# Fitting a helical minibinder to the response regulator VraR

This site on VraR, a response regulator protein from Microcystis, poses a mixed chemical problem. One helix exposes leucine and isoleucine side chains, while charged residues and loops with accessible backbone groups lie close by. A binder has to cover the greasy surface without leaving the polar groups around it short of partners.

Target sequence: MMTSETYRERKMIITKPREPIKVLIADDHELTCLGLKILISQQQDCQVVGIAVNGQQAIDLAKSCQPDVIILDIQMPVLDGHSAAIQIKQFDPYIRIIAYSSLPKLPMEKNNQSIAFDLYCSKDISSQALIKAIDDLGKLAQSDKDQFRRVG

Starting binder, 76 residues: NEEEEEIEELEEELEEAIRDFPKLLKLFIYHFKKYLKEKDKEKRKKMKRQLIKYGEILISSLIEIFEMEEELEKRQ

In silico complex, binder last:
């Protein structure tokens, strides 16, 4: 017989020895930030660890919060998201970065631009598809960190 | 103990959700008013899609708040 269904549902993740996926949101649009925060916080296996409103804040929070996944707006006006992604990958290549854009996939140079983003998502993507992308990339980031910790 | 920690975490999560819901609602209303004033057909289509998405998030947040309240009552 099942125990409390609500309690069991909240405990199903416990059988997986894995920390919550740490997510950083970087977007200068207030509605996007709060909406994403609420959406991601509804996921038991995800945690919002910071919200940045420009590229420099994204870099600073990536260093201090050590997220697994960053949802990064490409079109931020001060330090653009591409420049921020490059700098973040330079100090921690295991952080997974989702380019989050209102535009169709932009043409990309083959140099550091293609290396800086792990996935490109339209802001029109469904909430379910975005959560799946976060989960998939977050699990990869955590697996890489576990392997690095063992070697170190 | 583990059950006490789980209840505290649920209470903190509920308090945060209750704090965030009115903020999202206020932003939604603000952007809905902007949509009503927008005359460019293509911009209106995009604003409509985004408003629908955030409306869905508002509803899911409200449902989650009530579910957390019920779970806390159940554990008392």
């Amino acid at each position: 017989m099942m125990t409390s269904e609500t309690y069991r549902e909240r405990k199903m993740i416990i059988t997986k020895p894995r920390e919550p996926i740490k997510v950083l949101i970087a977007d200068d649009h207030e509605l996007t930030c709060l909406g994403l925060k609420i959406l991601i916080s509804q996921q038991q296996d995800c945690q919002v660890v910071g919200i940045a409103v420009n590229g420099q804040q994204a870099i600073d929070l990536a260093k201090s919060c050590q997220p697994d996944v960053i949802i990064l707006d490409i079109q931020m006006p001060v330090l653009d998201g591409h420049s921020a992604a490059i700098q973040i990958k330079q100090f921690d290549p295991y952080i997974r970065i989702i380019a989050y854009s209102s535009l169709p996939k932009l043409p990309m140079e083959k140099n550091n631009q293609s290396i800086a983003f792990d996935l490109y998502c339209s802001k029109d993507i469904s909430s379910q598809a975005l959560i799946k992308a976060i989960d998939d990339l977050g699990k990869l980031a955590q697996s890489d960190k576990d392997q690095f910790r063992r070697v170190g | 103990n583990e059950e006490e920690e789980e209840i505290e975490e649920l209470e903190e999560e509920l308090e945060e959700a209750i704090r965030d819901f009115p903020k999202l609602l206020k932003l939604f209303i603000y952007h809905f008013k902007k949509y009503l004033k927008e005359k460019d057909k293509e911009k209106r289509k995009k604003m409509k899609r985004q408003l629908i998405k955030y409306g869905e998030i508002l509803i899911s947040s409200l449902i989650e708040i009530f579910e957390m309240e019920e779970e806390l009552e159940k554990r008392q």

All structures here are predicted, and every binding outcome is computed from them rather than measured. Each design mutates the baseline, meaning the best binder so far. Target residues are always identified as such, and all others belong to the binder.

## 1. I18->R

I18->R is predicted to bind more tightly than the starting binder and becomes the baseline. Neither side chain at this helix 1 position makes a lasting contact with the target. The binder shifts on the surface, but direct contacts do not explain the gain.

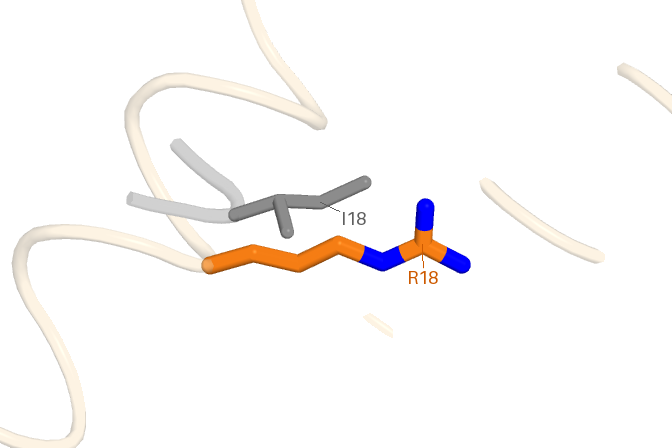
I18->R, with the old side chain in gray and the new in orange; target residues, blue in close-ups, are too distant to appear here. The close-ups each come from a single predicted structure, whose polar contacts are dashed; the text counts only contacts that most of the models share.

## 2. K23->I

Predicted affinity is lower with K23->I, so K23 stays. This helix 1 lysine only grazes target L34, whereas isoleucine packs against it. The added hydrophobic contact may not make up for placing a rigid, branched side chain where a flexible, well-solvated one was.

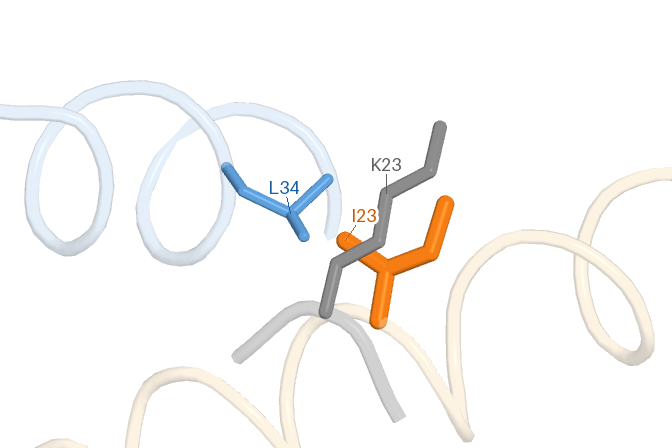
K23->I beside target L34.

## 3. E3->Q

E3->Q is predicted to be neutral and is not kept. Near the start of helix 1, neither residue engages the target consistently, which probably explains why removing the charge matters so little.

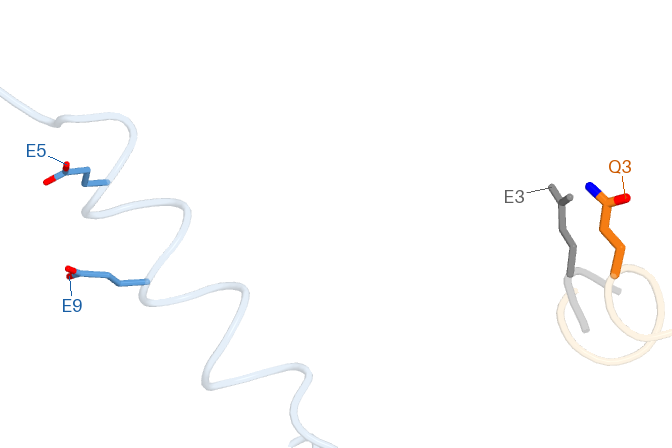
E3->Q with target E5 and E9.

## 4. F28->Y

The calculation favors F28->Y, and it joins the baseline. Both rings reach from helix 1 to just brush target L31, and elsewhere I57 loses its contact with target G35. The hydroxyl might suit a partly exposed position, but the contacts offer no clear reason for the improvement.

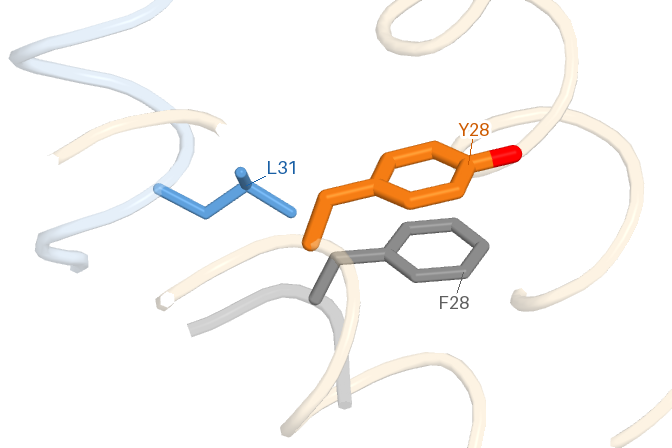
F28->Y next to target L31.

## 5. L27->Y

L27->Y is predicted to bind far more weakly and is discarded. On helix 1, leucine nestles against target E30, L31 and L34, and tyrosine meets the same residues. Since the partners are unchanged, the likely problem is fit: a long, flat ring with a polar tip may sit poorly where a compact aliphatic group fits well.

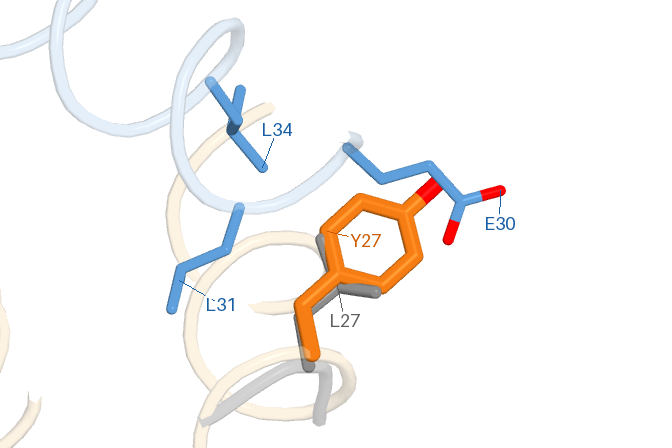
L27->Y among target E30, L31 and L34.

## 6. D20->S

D20->S is predicted to diminish binding sharply, so D20 is retained. This helix 1 aspartate does two jobs, lying against target L34 and I38 while forming a salt bridge with target K37. Serine is smaller and uncharged, so it plausibly falls short at both. The mutant cannot be placed reliably on the target, which leaves its contacts unknown.

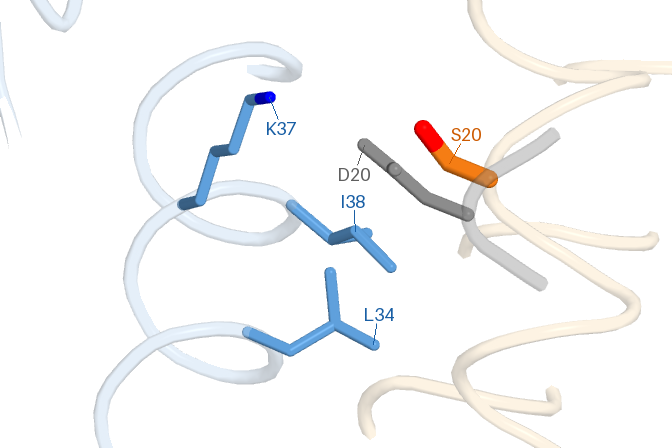
D20->S with target L34, K37 and I38.

## 7. Y28->R/E64->D

The pair Y28->R/E64->D is strongly disfavored by the calculation, and neither mutation is kept. The binder docks differently, with R28 hydrogen bonding to the backbone of target I115 and F117 in place of tyrosine's light touch on target L31. On helix 2, the shorter D64 loses a marginal contact with target Q42. The blame cannot be divided, but new hydrogen bonds evidently do not guarantee a better interface.

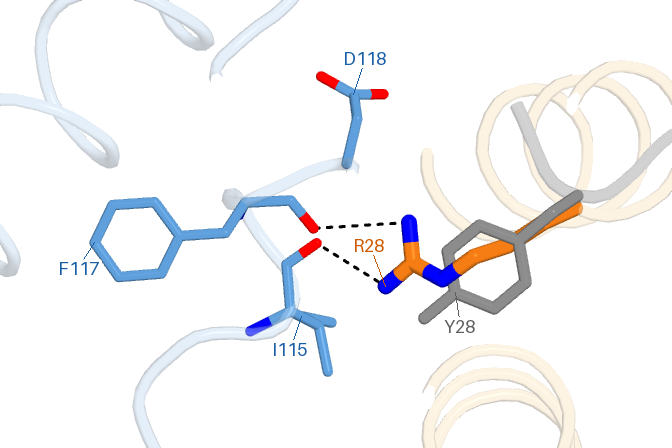
Y28->R with target I115, F117 and D118, the old binder overlaid on the new pose.

## 8. E16->Y

E16->Y is predicted to be deleterious, leaving the baseline unchanged. The helix 1 glutamate pairs with target K37, while tyrosine finds no stable partner. Losing that salt bridge is the likely cost, suggesting that this lysine is best met by both E16 and D20.

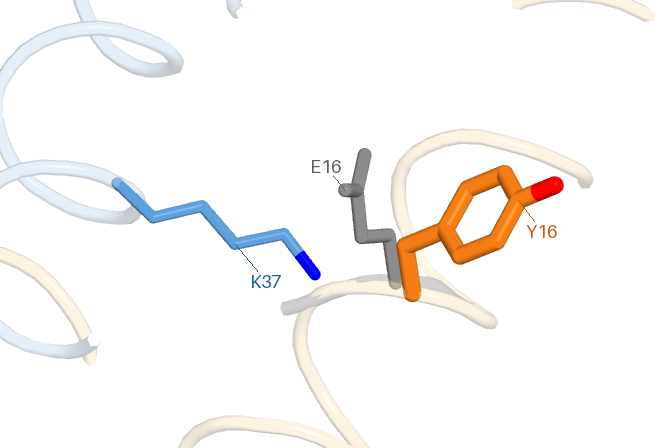
E16->Y near target K37.

## 9. K46->R/E64->H

Together, K46->R/E64->H are predicted to boost binding, and both helix 2 mutations are carried forward. Arginine, like the lysine before it, only skims target S102. Histidine rests against target Q42, which glutamate hardly reached. The closer packing or the removal of a negative charge could contribute, but neither mutation is tested alone, so the gain belongs to the pair.

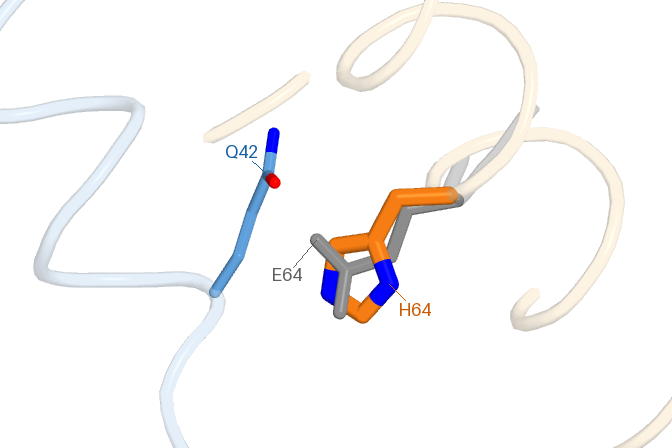
E64->H beside target Q42.

## 10. Q50->R/Y54->H

Predicted affinity is essentially unchanged by Q50->R/Y54->H, and the baseline stands. On helix 2, Q50 hydrogen bonds to target D124 and the backbone of target K123. Arginine instead hydrogen bonds to target H29 and lies against target H29 and L31, with its positive charge close to that of target K123.

Y54 covers target L31, T32 and G35. The smaller histidine keeps only target L31, adding a hydrogen bond to its backbone, while I57 regains target G35. These gains and losses may roughly cancel.

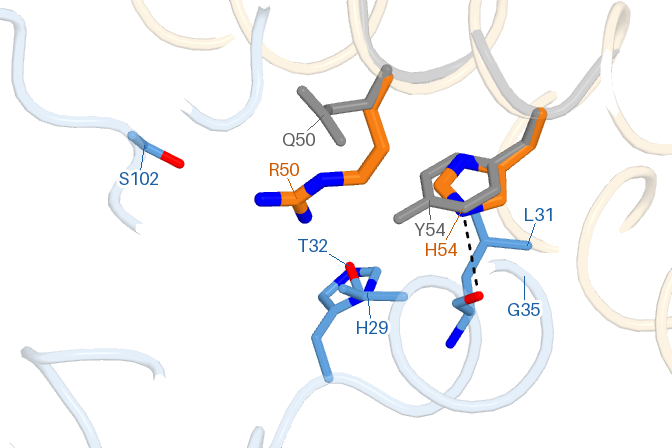
Q50->R/Y54->H with target H29, L31, T32, G35 and S102, the old binder overlaid on the new pose.

## 11. Q50->R/K53->W/Y54->H

Q50->R/K53->W/Y54->H is predicted to bind more tightly, and all three mutations enter the baseline. K53 hydrogen bonds to target Y100 and the backbone of target K123. Tryptophan trades these for packing against target L39 and S127, plus a hydrogen bond to the backbone of target I125. H54 again grips target L31, R50 gives up glutamine's hydrogen bonds and merely grazes target T32, and H31 loses contact with target H29.

Because design 10 carries the other two mutations without benefit, the comparison points to K53->W, at least in this background. An indole probably suits the spot because it can cover a hydrophobic side chain while donating a hydrogen bond to the neighboring loop.

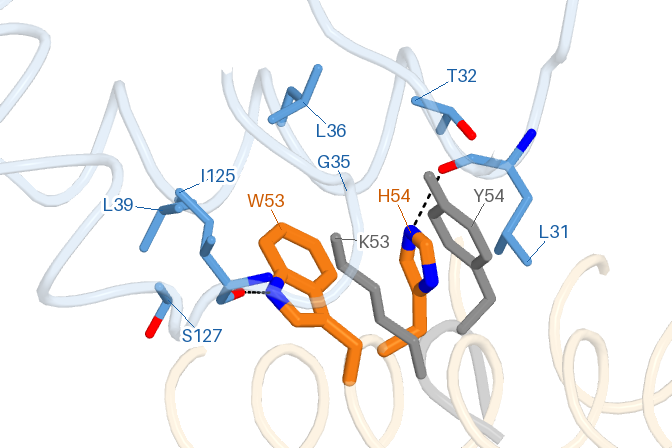
K53->W/Y54->H with target L31, T32, G35, L36, L39, I125 and S127.

## 12. L27->I/I57->L

With L27->I/I57->L, predicted affinity is much lower, and both are dropped. I27 still meets target E30 and L31 but no longer reaches target L34. On helix 2, L57 keeps target I38 and L39 and adds target G35. Position 27 is the natural suspect given design 5, although the two swaps are not separated. Even rearranging the branching of side chains can be costly.

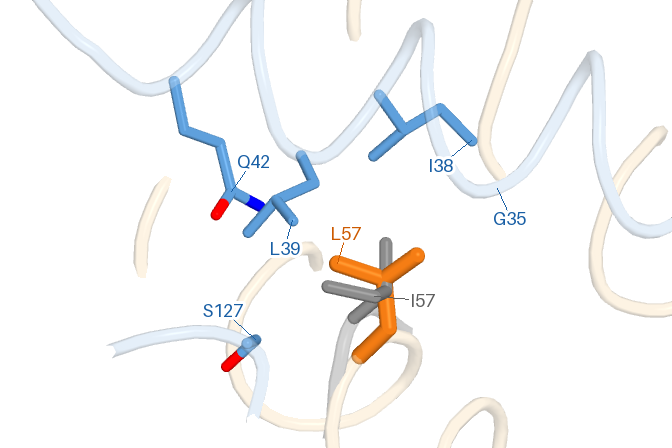
I57->L with target G35, I38, L39, Q42 and S127.

## 13. L27->S

L27->S is predicted to be highly deleterious, so leucine stays. Serine makes only glancing contact with target E30, L31 and L34, where leucine packs firmly. D20 also slips off target L34, and new contacts from K23 to target L34 and from W53 to target G35 do not rescue the design. A small polar residue probably leaves this patch underfilled.

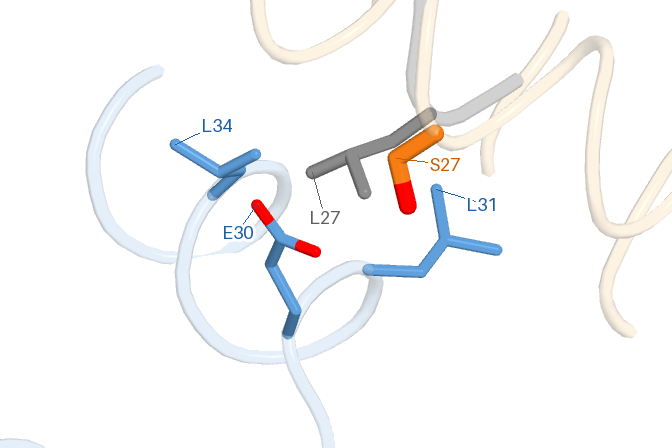
L27->S facing target E30, L31 and L34.

## 14. R50->Q/H54->Y/S61->L

The calculation strongly disfavors R50->Q/H54->Y/S61->L, and the baseline holds. Position 50 swaps a faint contact with target T32 for one with target D124. Y54 covers target L31 and G35 but lacks histidine's backbone hydrogen bond. Farther along helix 2, L61 presses on target I38, where serine only brushed target I38 and Q42.

Meanwhile, I57 exchanges target L39 for target G35, and H64 loses target Q42. The bulkier L61 may be displacing its neighbors, or the two reversions may pair badly with W53; this design cannot tell these apart.

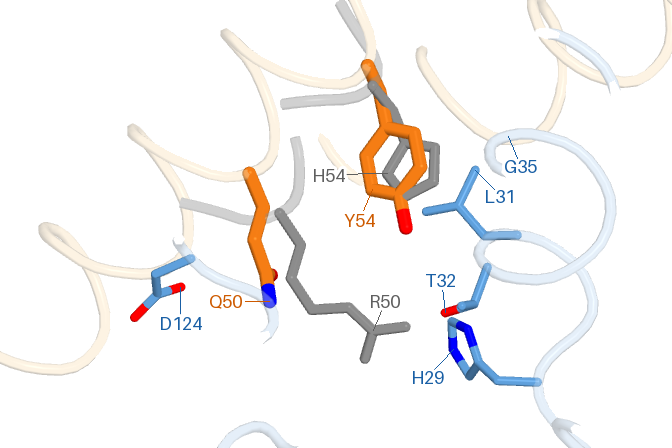
R50->Q/H54->Y with target H29, L31, T32, G35 and D124.

## 15. D20->P/H31->Q/I63->T

D20->P/H31->Q/I63->T is predicted to bind much more weakly and is set aside. Proline scarcely reaches target L34 and I38, and the salt bridges to target K37 from both positions 20 and 16 disappear. Q31 stays on target L31 and adds a hydrogen bond to target H29, while position 63 remains out of steady contact. K23 picks up a salt bridge with target E30 and packing with target L34, and W53 gains target L36.

Proline is a plausible cause, since it removes the charge and tends to disrupt helices, but its effect is not isolated here.

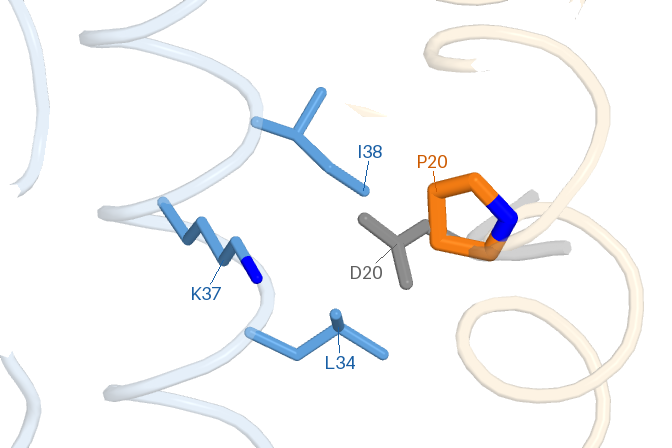
D20->P with target L34, K37 and I38.

## 16. H64->R

H64->R leaves predicted binding about where it was, and histidine is kept. Arginine gives up the packing against target Q42 and forms nothing lasting in return. That contact therefore looks dispensable, which cautions against using it to explain design 9.

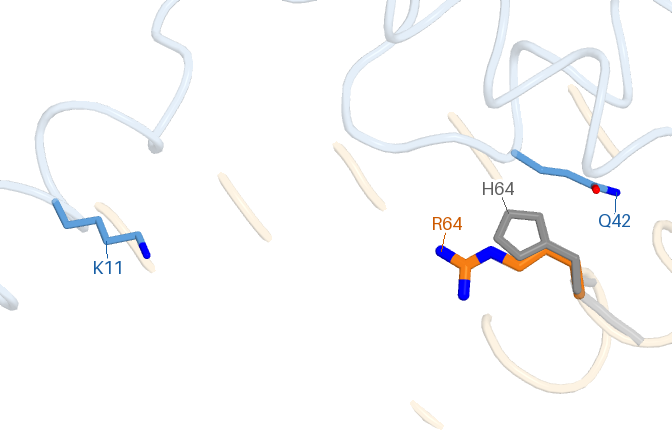
H64->R with target K11 and Q42.

## 17. L27->Q

L27->Q is predicted to diminish binding greatly and is not adopted. Glutamine keeps leucine's contacts with target E30 and L34, and even hydrogen bonds to the former, but loses target L31. A hydrogen bond that competes with water is probably poor compensation for well-fitted hydrophobic packing.

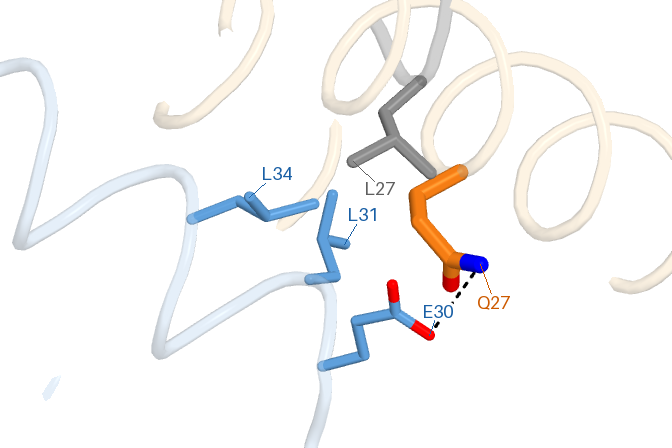
L27->Q among target E30, L31 and L34.

## 18. E13->K/I57->V/I63->L

The combination E13->K/I57->V/I63->L is predicted to be neutral, so the baseline remains. On helix 1, K13 forfeits glutamate's salt bridge with target K11. The shorter V57 holds target I38 but loses target L39, and position 63 has no regular partner before or after. Both lost contacts seem expendable, unless the mutations offset one another.

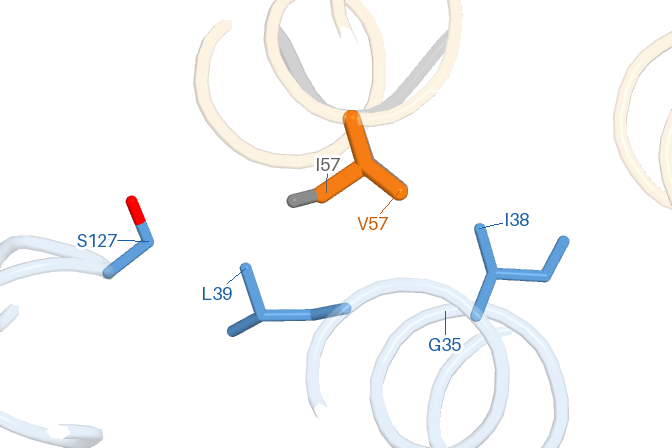
I57->V with target G35, I38, L39 and S127.

## 19. R50->L

Predicted affinity is about the same with R50->L, and arginine stays. Leucine settles against target L31, whereas arginine only skims target T32. The extra packing brings no evident benefit, perhaps because L27, H31 and H54 already surround that target leucine.

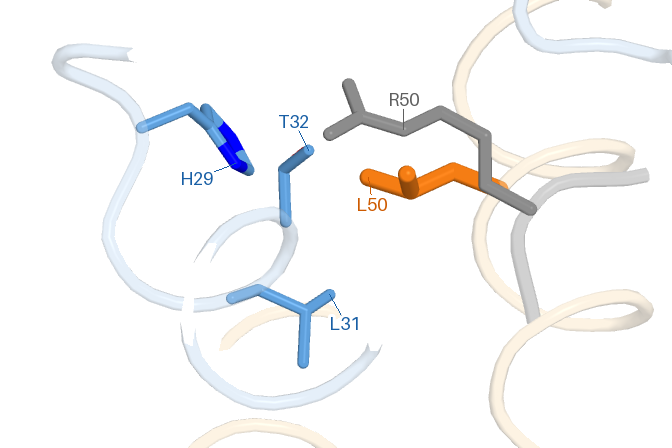
R50->L with target H29, L31 and T32.

## The resulting binder

Design 11 is the best overall, with much higher predicted affinity than the start and a confidently modelled interface. It carries I18->R/F28->Y/K46->R/Q50->R/K53->W/Y54->H/E64->H.

Final sequence: NEEEEEIEELEEELEEARRDFPKLLKLYIYHFKKYLKEKDKEKRKRMKRRLIWHGEILISSLIHIFEMEEELEKRQ

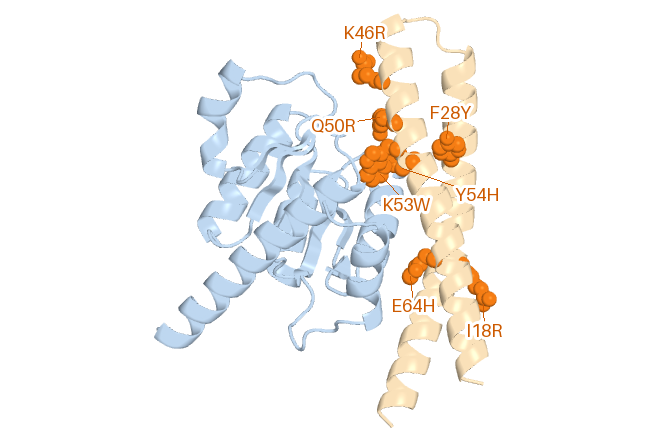
The whole final complex, with the target in pale blue, the binder in pale orange and the side chains that differ from the start as orange spheres.

## What this target wants from a binder

On helix 1, the predictions favor leucine at 27, fitted against target E30, L31 and L34. They also favor acidic side chains at 16 and 20 facing target K37, with D20 joining L24 over target L34 and I38.

On helix 2, they favor tryptophan at 53, which combines packing on target L39 with a hydrogen bond to the backbone of target I125. It is modelled alongside H54 on target L31 and an aliphatic residue at 57 on target I38. R49 pairs with target D124 and S60 hydrogen bonds to target Q42, although these two, like L24, are never varied. Positions 50 and 64 tolerate some change, and the gains from R18 and Y28 show that residues with little or no direct contact can still matter.

The calculations argue against aromatic or polar replacements at 27, removing either acid near target K37, and isoleucine at 23. Proline at 20 and leucine at 61 are suspect, though seen only in combinations. Above all, they favor preserving the fit over the target's hydrophobic helix and the charge pairing beside it, since extra contacts elsewhere repeatedly fail to compensate for disturbing them.